# Reshaping a minibinder along a strand of a poly [ADP-ribose] polymerase

The target is poly [ADP-ribose] polymerase from Cloeon dipterum: MRCDEKMSILEALAESDPEYVKLVRDMRQSIVDHDGSIPLSDYEDIKIERVVNRELEARHKSMIELLKMEMSRTEAERAPVLQLYHGSPFALEIAMNGFKADFIAIHSLFGEGIYFSSLSSKSNQYAWGNNFGTCPKHRDRACIVCPRRMLVCRCYMGKPFVPIRTNQPVPAGFHSVIAEPKNVPGLRYPEFVVLNTAQALPRYLITYKIKP

The starting binder has 64 residues: MDIELTRLDDDYLAEYSFKDKNGKTVRFLIQFSAFNDNGEPMTDEEILERAQELVEKAIERYER

In silico complex, binder last:
Amino acid sequence: MRCDEKMSILEALAESDPEYVKLVRDMRQSIVDHDGSIPLSDYEDIKIERVVNRELEARHKSMIELLKMEMSRTEAERAPVLQLYHGSPFALEIAMNGFKADFIAIHSLFGEGIYFSSLSSKSNQYAWGNNFGTCPKHRDRACIVCPRRMLVCRCYMGKPFVPIRTNQPVPAGFHSVIAEPKNVPGLRYPEFVVLNTAQALPRYLITYKIKP
Amino acid sequence: MDIELTRLDDDYLAEYSFKDKNGKTVRFLIQFSAFNDNGEPMTDEEILERAQELVEKAIERYER
């Protein structure tokens, strides 16, 4: 047997489950204005599956321990653990295999890494890939028919770097970037970047449609 | 057993959905090699047998 066999279990959350209710509320409450590039007032047909993958959990735990060895005790105690959105046409593959080097953004405002948002509407912009991506059946960036997917991930930020401008090099010893509008001229909404793929663990897969 | 099989490069993805003992819908996503231990491509029949074996084991473990 090869040691490359992999399994993820996707457990549907009932709409009455408090976990489902909270996730849907958070998703809806984090819709913000993006200058009308994709009209969005609400989400519909929301299906949420809890992602269970023991191999990915073990990798995440091992990464956390490795990064703790690079921090002081105080830094490790203060390391943020965040629940963040990631929109991608590859959301199902990521739920199965985790984030891989192939998913590292190269052309990026805050350096190379895996990008996340605290705002569901920001992640929604990436449902079909980049800003020019379109749905598979209708070639429509604003499609209301084709199902979209986003992940809710547990992100271990380690020692986060807080930039004061775009394209700022990330110093040695930092494991993530937390870019806040108050610190970065021209930035409208926060951006979160992890520098190592195992810092993010997919926890939920959300399948949904948009309502203009 | 209705297992959906998709070829992904050197692997297959087996997808299987069922209702657990509590009525919850559960999806298994299982990825395994299209090649046997000797590095030879498995036949379609061997792929299906392997997928069924993996799904059956996963169900047993999950229900336990």

The site centres on a target strand running from K6 to A12. The binder's third strand pairs with it, positions 25, 27, 29 and 31 making backbone hydrogen bonds to target A12, L10, S8 and K6, respectively. On one face of this shared sheet, binder L13, L29 and Q31 meet a helical patch around target L92 and M96. On the other, binder F28, I30, F32 and the binder's helix cover target E5, M7 and I9.

All structures and outcomes here are computed predictions, untested by experiment. Each design is built on and compared with the template, the best design up to that point.

## 1. Positions 27, 54 and 58

The swaps are R to N at position 27, L to N at position 54 and A to Y at position 58. The modelled interaction gets much weaker. Asparagine 27 keeps its contacts with target L10 but cannot form arginine's salt bridge to target E49. On the helix, tyrosine 58 reaches target E5, while binder R50 loses its salt bridge to that glutamate and binder Y62 its hydrogen bond to target E11. A large ring in place of alanine may unsettle the helix, though no swap is isolated. The starting binder remains the template.

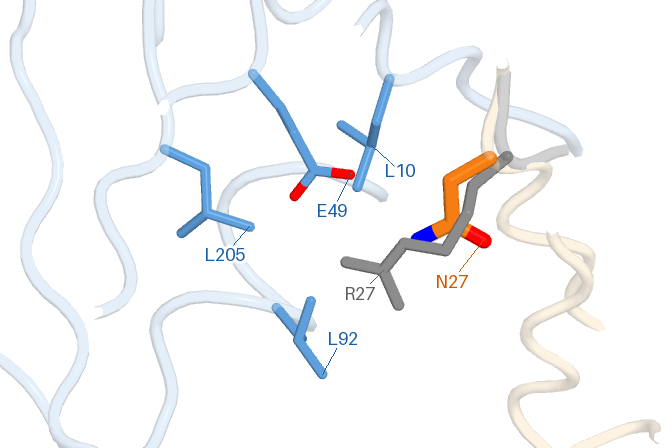
R to N at position 27 near target L10 and E49, with the old side chain gray, the new one orange and target residues blue. Only one of the repeated predictions is pictured each time, with dashes for its possible hydrogen bonds; the discussion ignores those that don't recur across predictions.

## 2. Positions 15, 25 and 36

With E to I at position 15, T to D at position 25 and N to D at position 36, the modelled interaction gets stronger. Isoleucine 15 grazes target L92, plausibly a better neighbour for that leucine than a carboxylate. Position 25 keeps its backbone bond to target A12, and loop position 36 has no lasting contact either way. Binder F28 and L29 gain packing against target M7 and S8, respectively, so the strands may sit more snugly. All three swaps enter the template.

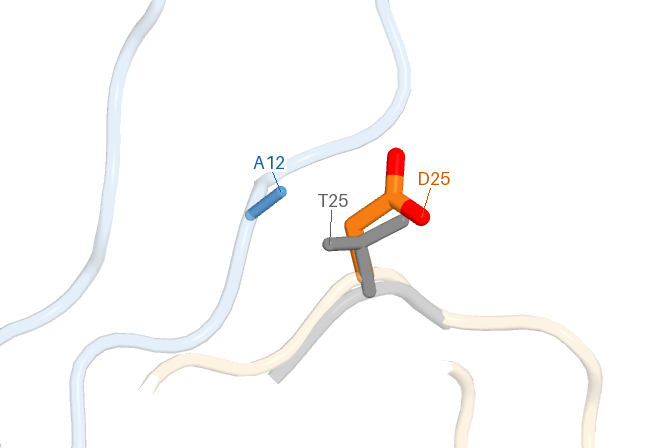
T to D at position 25, opposite target A12.

## 3. Positions 13 and 35

L to M at position 13 and F to Y at position 35 strengthen the modelled interaction. In the template, leucine 13 no longer holds its original contact with target M96, and methionine restores it. Its longer, flexible chain probably reaches the hydrophobic patch more easily. Position 35 makes no stable contact with either ring, although an indirect contribution remains possible. Both swaps are carried forward.

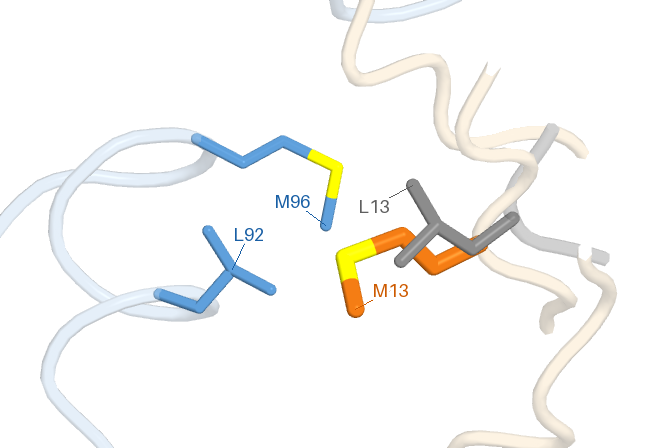
L to M at position 13, beside target L92 and M96.

## 4. Positions 28, 29 and 31

This design combines F to M at position 28, L to F at position 29 and Q to L at position 31. Its modelled interaction is far weaker. Each swap gives something up: position 28 leaves target M7, position 29 stops packing against target S8 and L92, and position 31 trades target M96 and N97 for K6. The backbone bonds survive, which points to side-chain fit as the trouble. The template is unchanged.

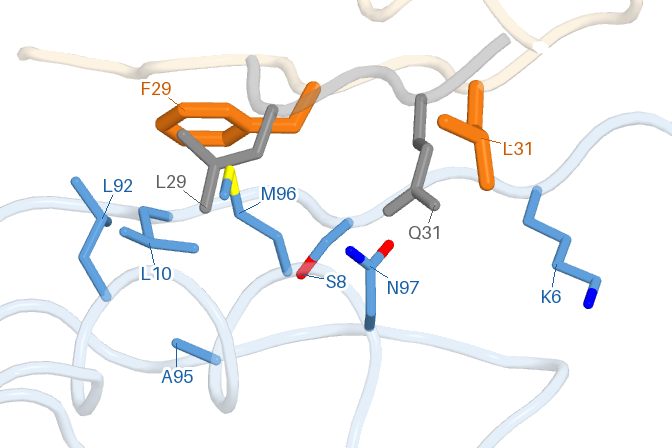
L to F at position 29 and Q to L at position 31, among target K6, S8, L92, M96 and N97.

## 5. Positions 27, 29 and 32

R to H at position 27, L to I at position 29 and F to M at position 32 weaken the modelled interaction sharply. The original side chains engage target E49, the L92 and M96 patch, and E5, respectively. The variant cannot be placed reliably on the target, so there are no new contacts to interpret. None of the swaps is kept.

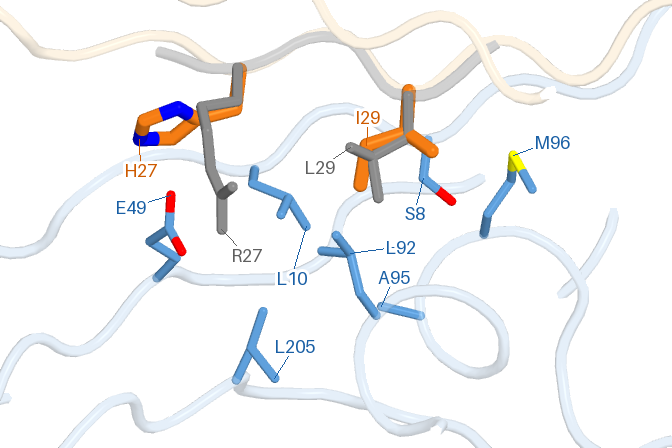
L to I at position 29 and R to H at position 27, laid onto the template's pose near target L10, E49, L92 and M96.

## 6. Positions 26, 54 and 62

Here the swaps are V to A at position 26, L to M at position 54 and Y to V at position 62. The modelled interaction gets weaker. Contacts at 26 and 54 hardly change, but valine 62 only brushes target I9, where tyrosine packs against it and hydrogen-bonds to target E11. Binder K24 also loses its salt bridge to E11. The missing tyrosine is the likeliest cause, and the template stands.

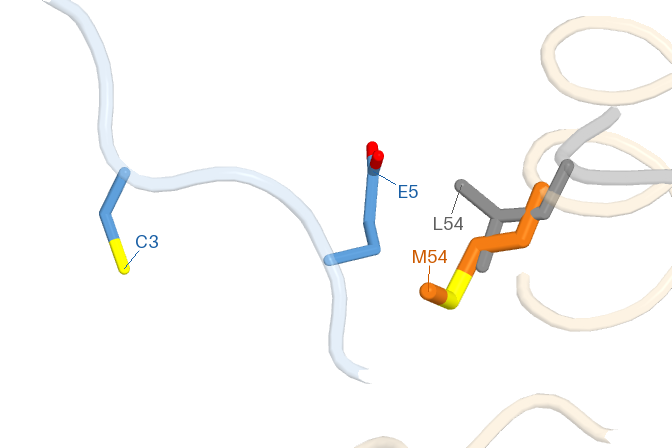
L to M at position 54, near target C3 and E5.

## 7. Positions 29 and 50

After L to G at position 29 and R to K at position 50, the modelled interaction is weaker. Glycine still pairs with the backbone of target S8 but has no side chain to offer target L10, L92 and M96, probably leaving that patch poorly covered. Binder Q31 also slips off M96, although binder I15 now touches it. Lysine 50 preserves the salt bridge to target E5 while lying near the like charge of target R2. Both swaps are dropped.

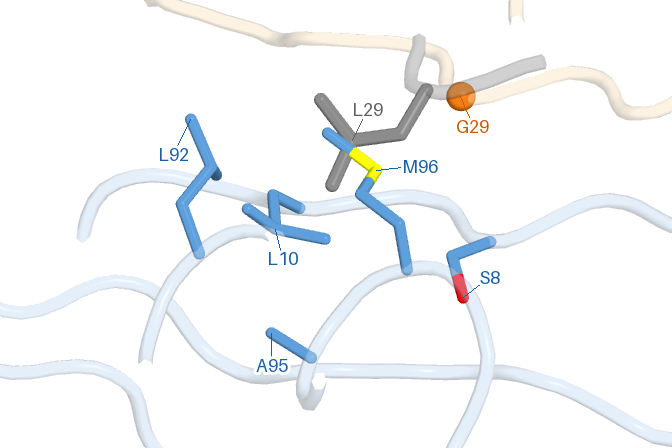
L to G at position 29, facing target S8, L10, L92 and M96.

## 8. Positions 29 and 32

Pairing L to F at position 29 with F to H at position 32 makes the modelled interaction much weaker. Phenylalanine 29 reaches target L10, L92 and M96, yet binder Q31 loses both target M96 and N97. Histidine 32 lies against target C3 instead of E5, and binder R50 loses its bridge to E5. Both designs with phenylalanine 29 fare badly, suggesting that the ring fits poorly, though it never comes alone. The template stays.

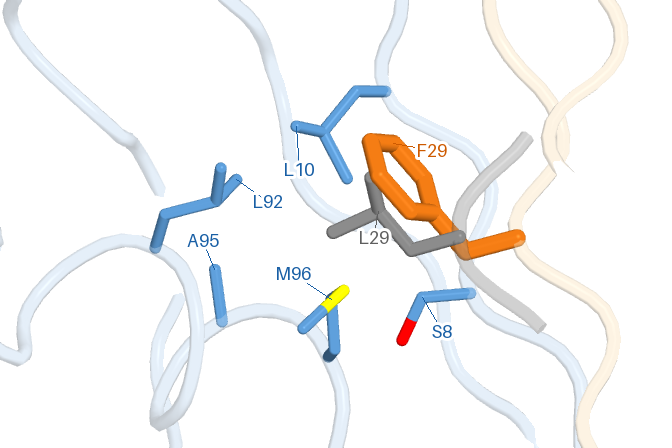
L to F at position 29, with target L10, L92, A95 and M96.

## 9. Positions 27 and 31

The swaps are R to K at position 27 and Q to Y at position 31, and the modelled interaction weakens greatly. Lysine reproduces arginine's contacts, including the bridge to target E49, so suspicion falls on tyrosine. It packs against target K6 and M96 and lacks glutamine's hydrogen bond to target N97. An aromatic ring may simply be too bulky between the target's strand and helix. Neither swap is retained.

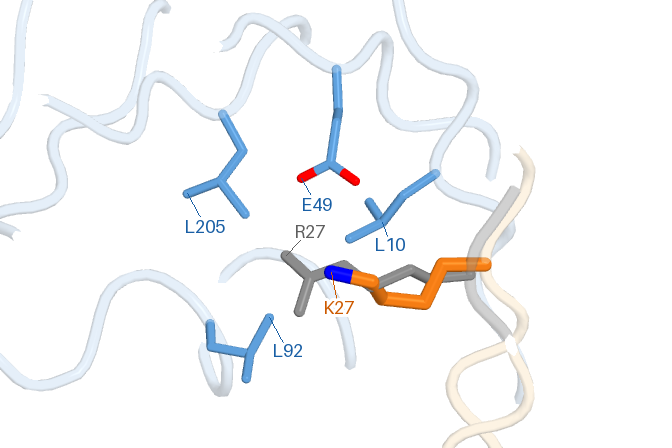
R to K at position 27, near target L10 and E49.

## 10. Positions 25, 50 and 62

D to S at position 25, R to A at position 50 and Y to A at position 62 give a weaker modelled interaction. Serine maintains the backbone bond to target A12. The alanines, however, remove contacts at separate points along the binder's helix: the salt bridge to target E5, and the packing and hydrogen bond at target I9 and E11. Those losses probably explain the result, and the design is set aside.

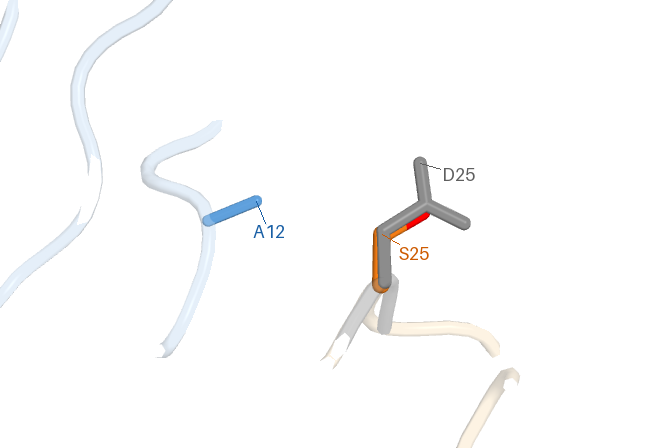
D to S at position 25, opposite target A12.

## 11. Positions 8 and 30

With L to I at position 8 and I to T at position 30, the modelled interaction gets weaker. Position 8 rests against target E93 either way. Threonine 30 still touches target M7 and even adds a hydrogen bond to the backbone of target K6, so the contacts do not explain the decline. Perhaps a smaller, polar side chain covers methionine less well. The template keeps L8 and I30.

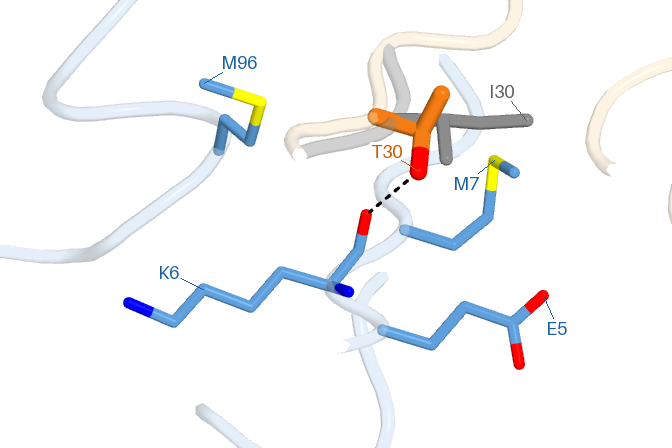
I to T at position 30, beside target E5, K6 and M7.

## 12. Positions 25 and 29

This design carries D to F at position 25 and L to V at position 29. The modelled interaction becomes far weaker. Both backbone bonds persist, but valine no longer packs against target S8 or L92. Binder F28 also leaves target M7, and binder Y62 loses its bond to target E11. Short reach is unlikely to be the whole story, since the design with glycine 29 suffers less; valine's branching or phenylalanine 25 may add to the cost. The swaps are discarded.

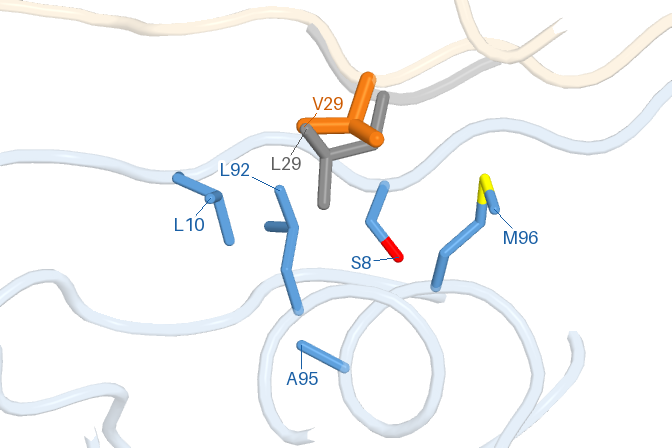
L to V at position 29, facing target S8, L10, L92 and M96.

## 13. Positions 27, 41 and 60

R to T at position 27, P to E at position 41 and E to A at position 60 leave the modelled interaction about the same. Positions 41 and 60 make no regular contact with the target. Threonine 27 keeps the backbone bond and packing with target L10 while giving up the salt bridge to target E49, so that bridge appears dispensable. With no clear gain, the template stays as it is.

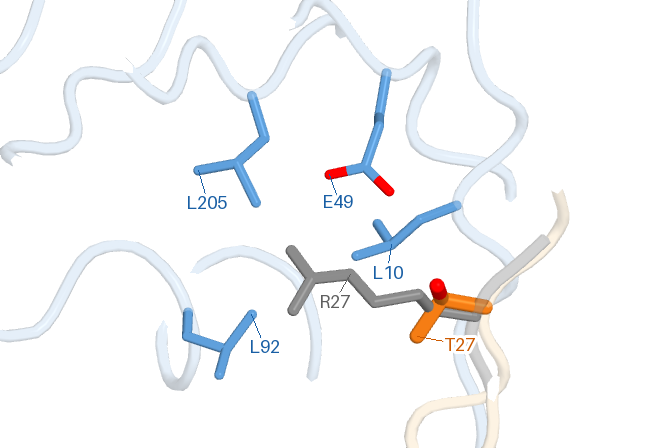
R to T at position 27, near target L10 and E49.

## 14. Positions 15, 27 and 31

The swaps are I to E at position 15, R to Y at position 27 and Q to M at position 31. The result is a much weaker modelled interaction. No trustworthy binding arrangement emerges, so the cause is uncertain. Returning a charge near target L92, putting a ring beside target L10 and removing the amide near target N97 could each contribute. Nothing is carried forward.

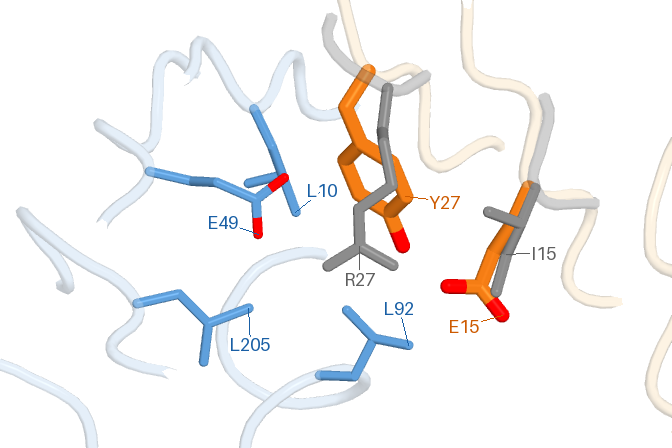
R to Y at position 27 and I to E at position 15, laid onto the template's pose near target L10, E49 and L92.

## 15. Positions 25, 27 and 31

This design combines D to G at position 25, R to T at position 27 and Q to S at position 31. The modelled interaction gets stronger. All three positions keep their backbone bonds, threonine packs against target L10 and serine against target M96. Binder L29 now also reaches target A95. The gain comes despite losing the bridge to target E49, the hydrogen bond to target N97 and binder Y62's bond to target E11. Smaller neighbours may let leucine 29 settle further into its patch, although no swap can take sole credit. This becomes the template.

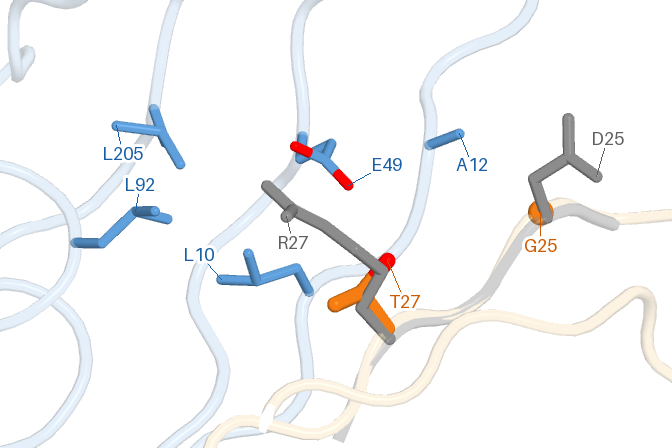
R to T at position 27 and D to G at position 25, with target L10, A12 and E49.

## 16. Positions 18, 25 and 37

After F to Y at position 18, G to D at position 25 and D to E at position 37, the modelled interaction is essentially unchanged. Position 18 stays out of contact, and aspartate 25 pairs with target A12 just as glycine does, suggesting that glycine is not essential. Position 37 loses a salt bridge to target R2 and binder F28 leaves target M7, while binder Y62 regains its bond to target E11. These shifts may be minor or may cancel. The template is retained.

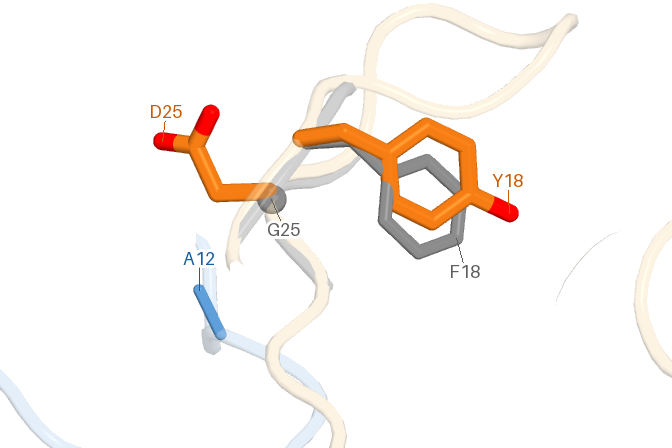
G to D at position 25 and F to Y at position 18, shown with target A12.

## The resulting binder and what the target favors

The best binder overall is design 15: MDIELTRLDDDYMAIYSFKDKNGKGVTFLISFSAYDDNGEPMTDEEILERAQELVEKAIERYER

Its modelled interaction is far stronger than the starting binder's, and its interface is predicted with confidence. It differs from the start in carrying M13, I15, G25, T27, S31, Y35 and D36.

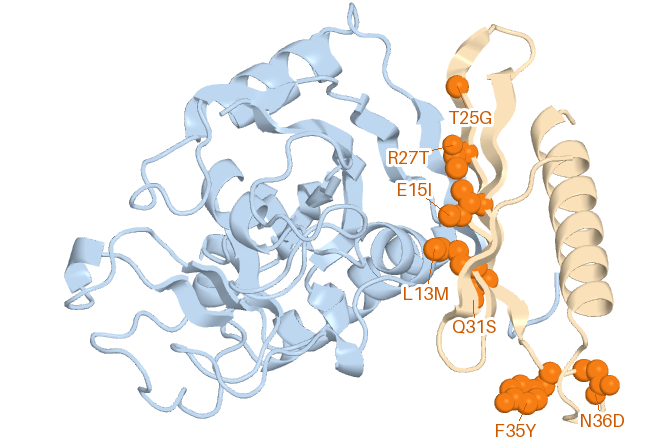
The whole final complex, with the target pale blue, the binder pale orange and side chains that differ from the start as orange spheres.

The predictions favor a binder strand paired with target K6 to A12, with leucine at position 29 seated among target L10, L92, A95 and M96. Every design with phenylalanine, isoleucine, valine or glycine there is predicted to bind more weakly, always alongside other swaps. Compact neighbours do well: threonine at 27, where arginine also serves, and serine at 31, where glutamine is acceptable but designs with leucine, tyrosine or methionine fare poorly. Methionine at 13 and isoleucine at 15 appear to suit the edge of the same patch. Position 25 contributes through its backbone and accepts glycine or aspartate.

On the other face, the predictions favor keeping hydrophobic F28 and I30 over target M7 and I9, backed by a helix with arginine 50 and leucine 54 at target E5, a small alanine at 58 and tyrosine 62 against target I9. They argue against trimming that tyrosine or making position 30 polar. Polar links to target E49 and N97 appear expendable, provided the strand pairing and the hydrophobic fit on both faces are preserved.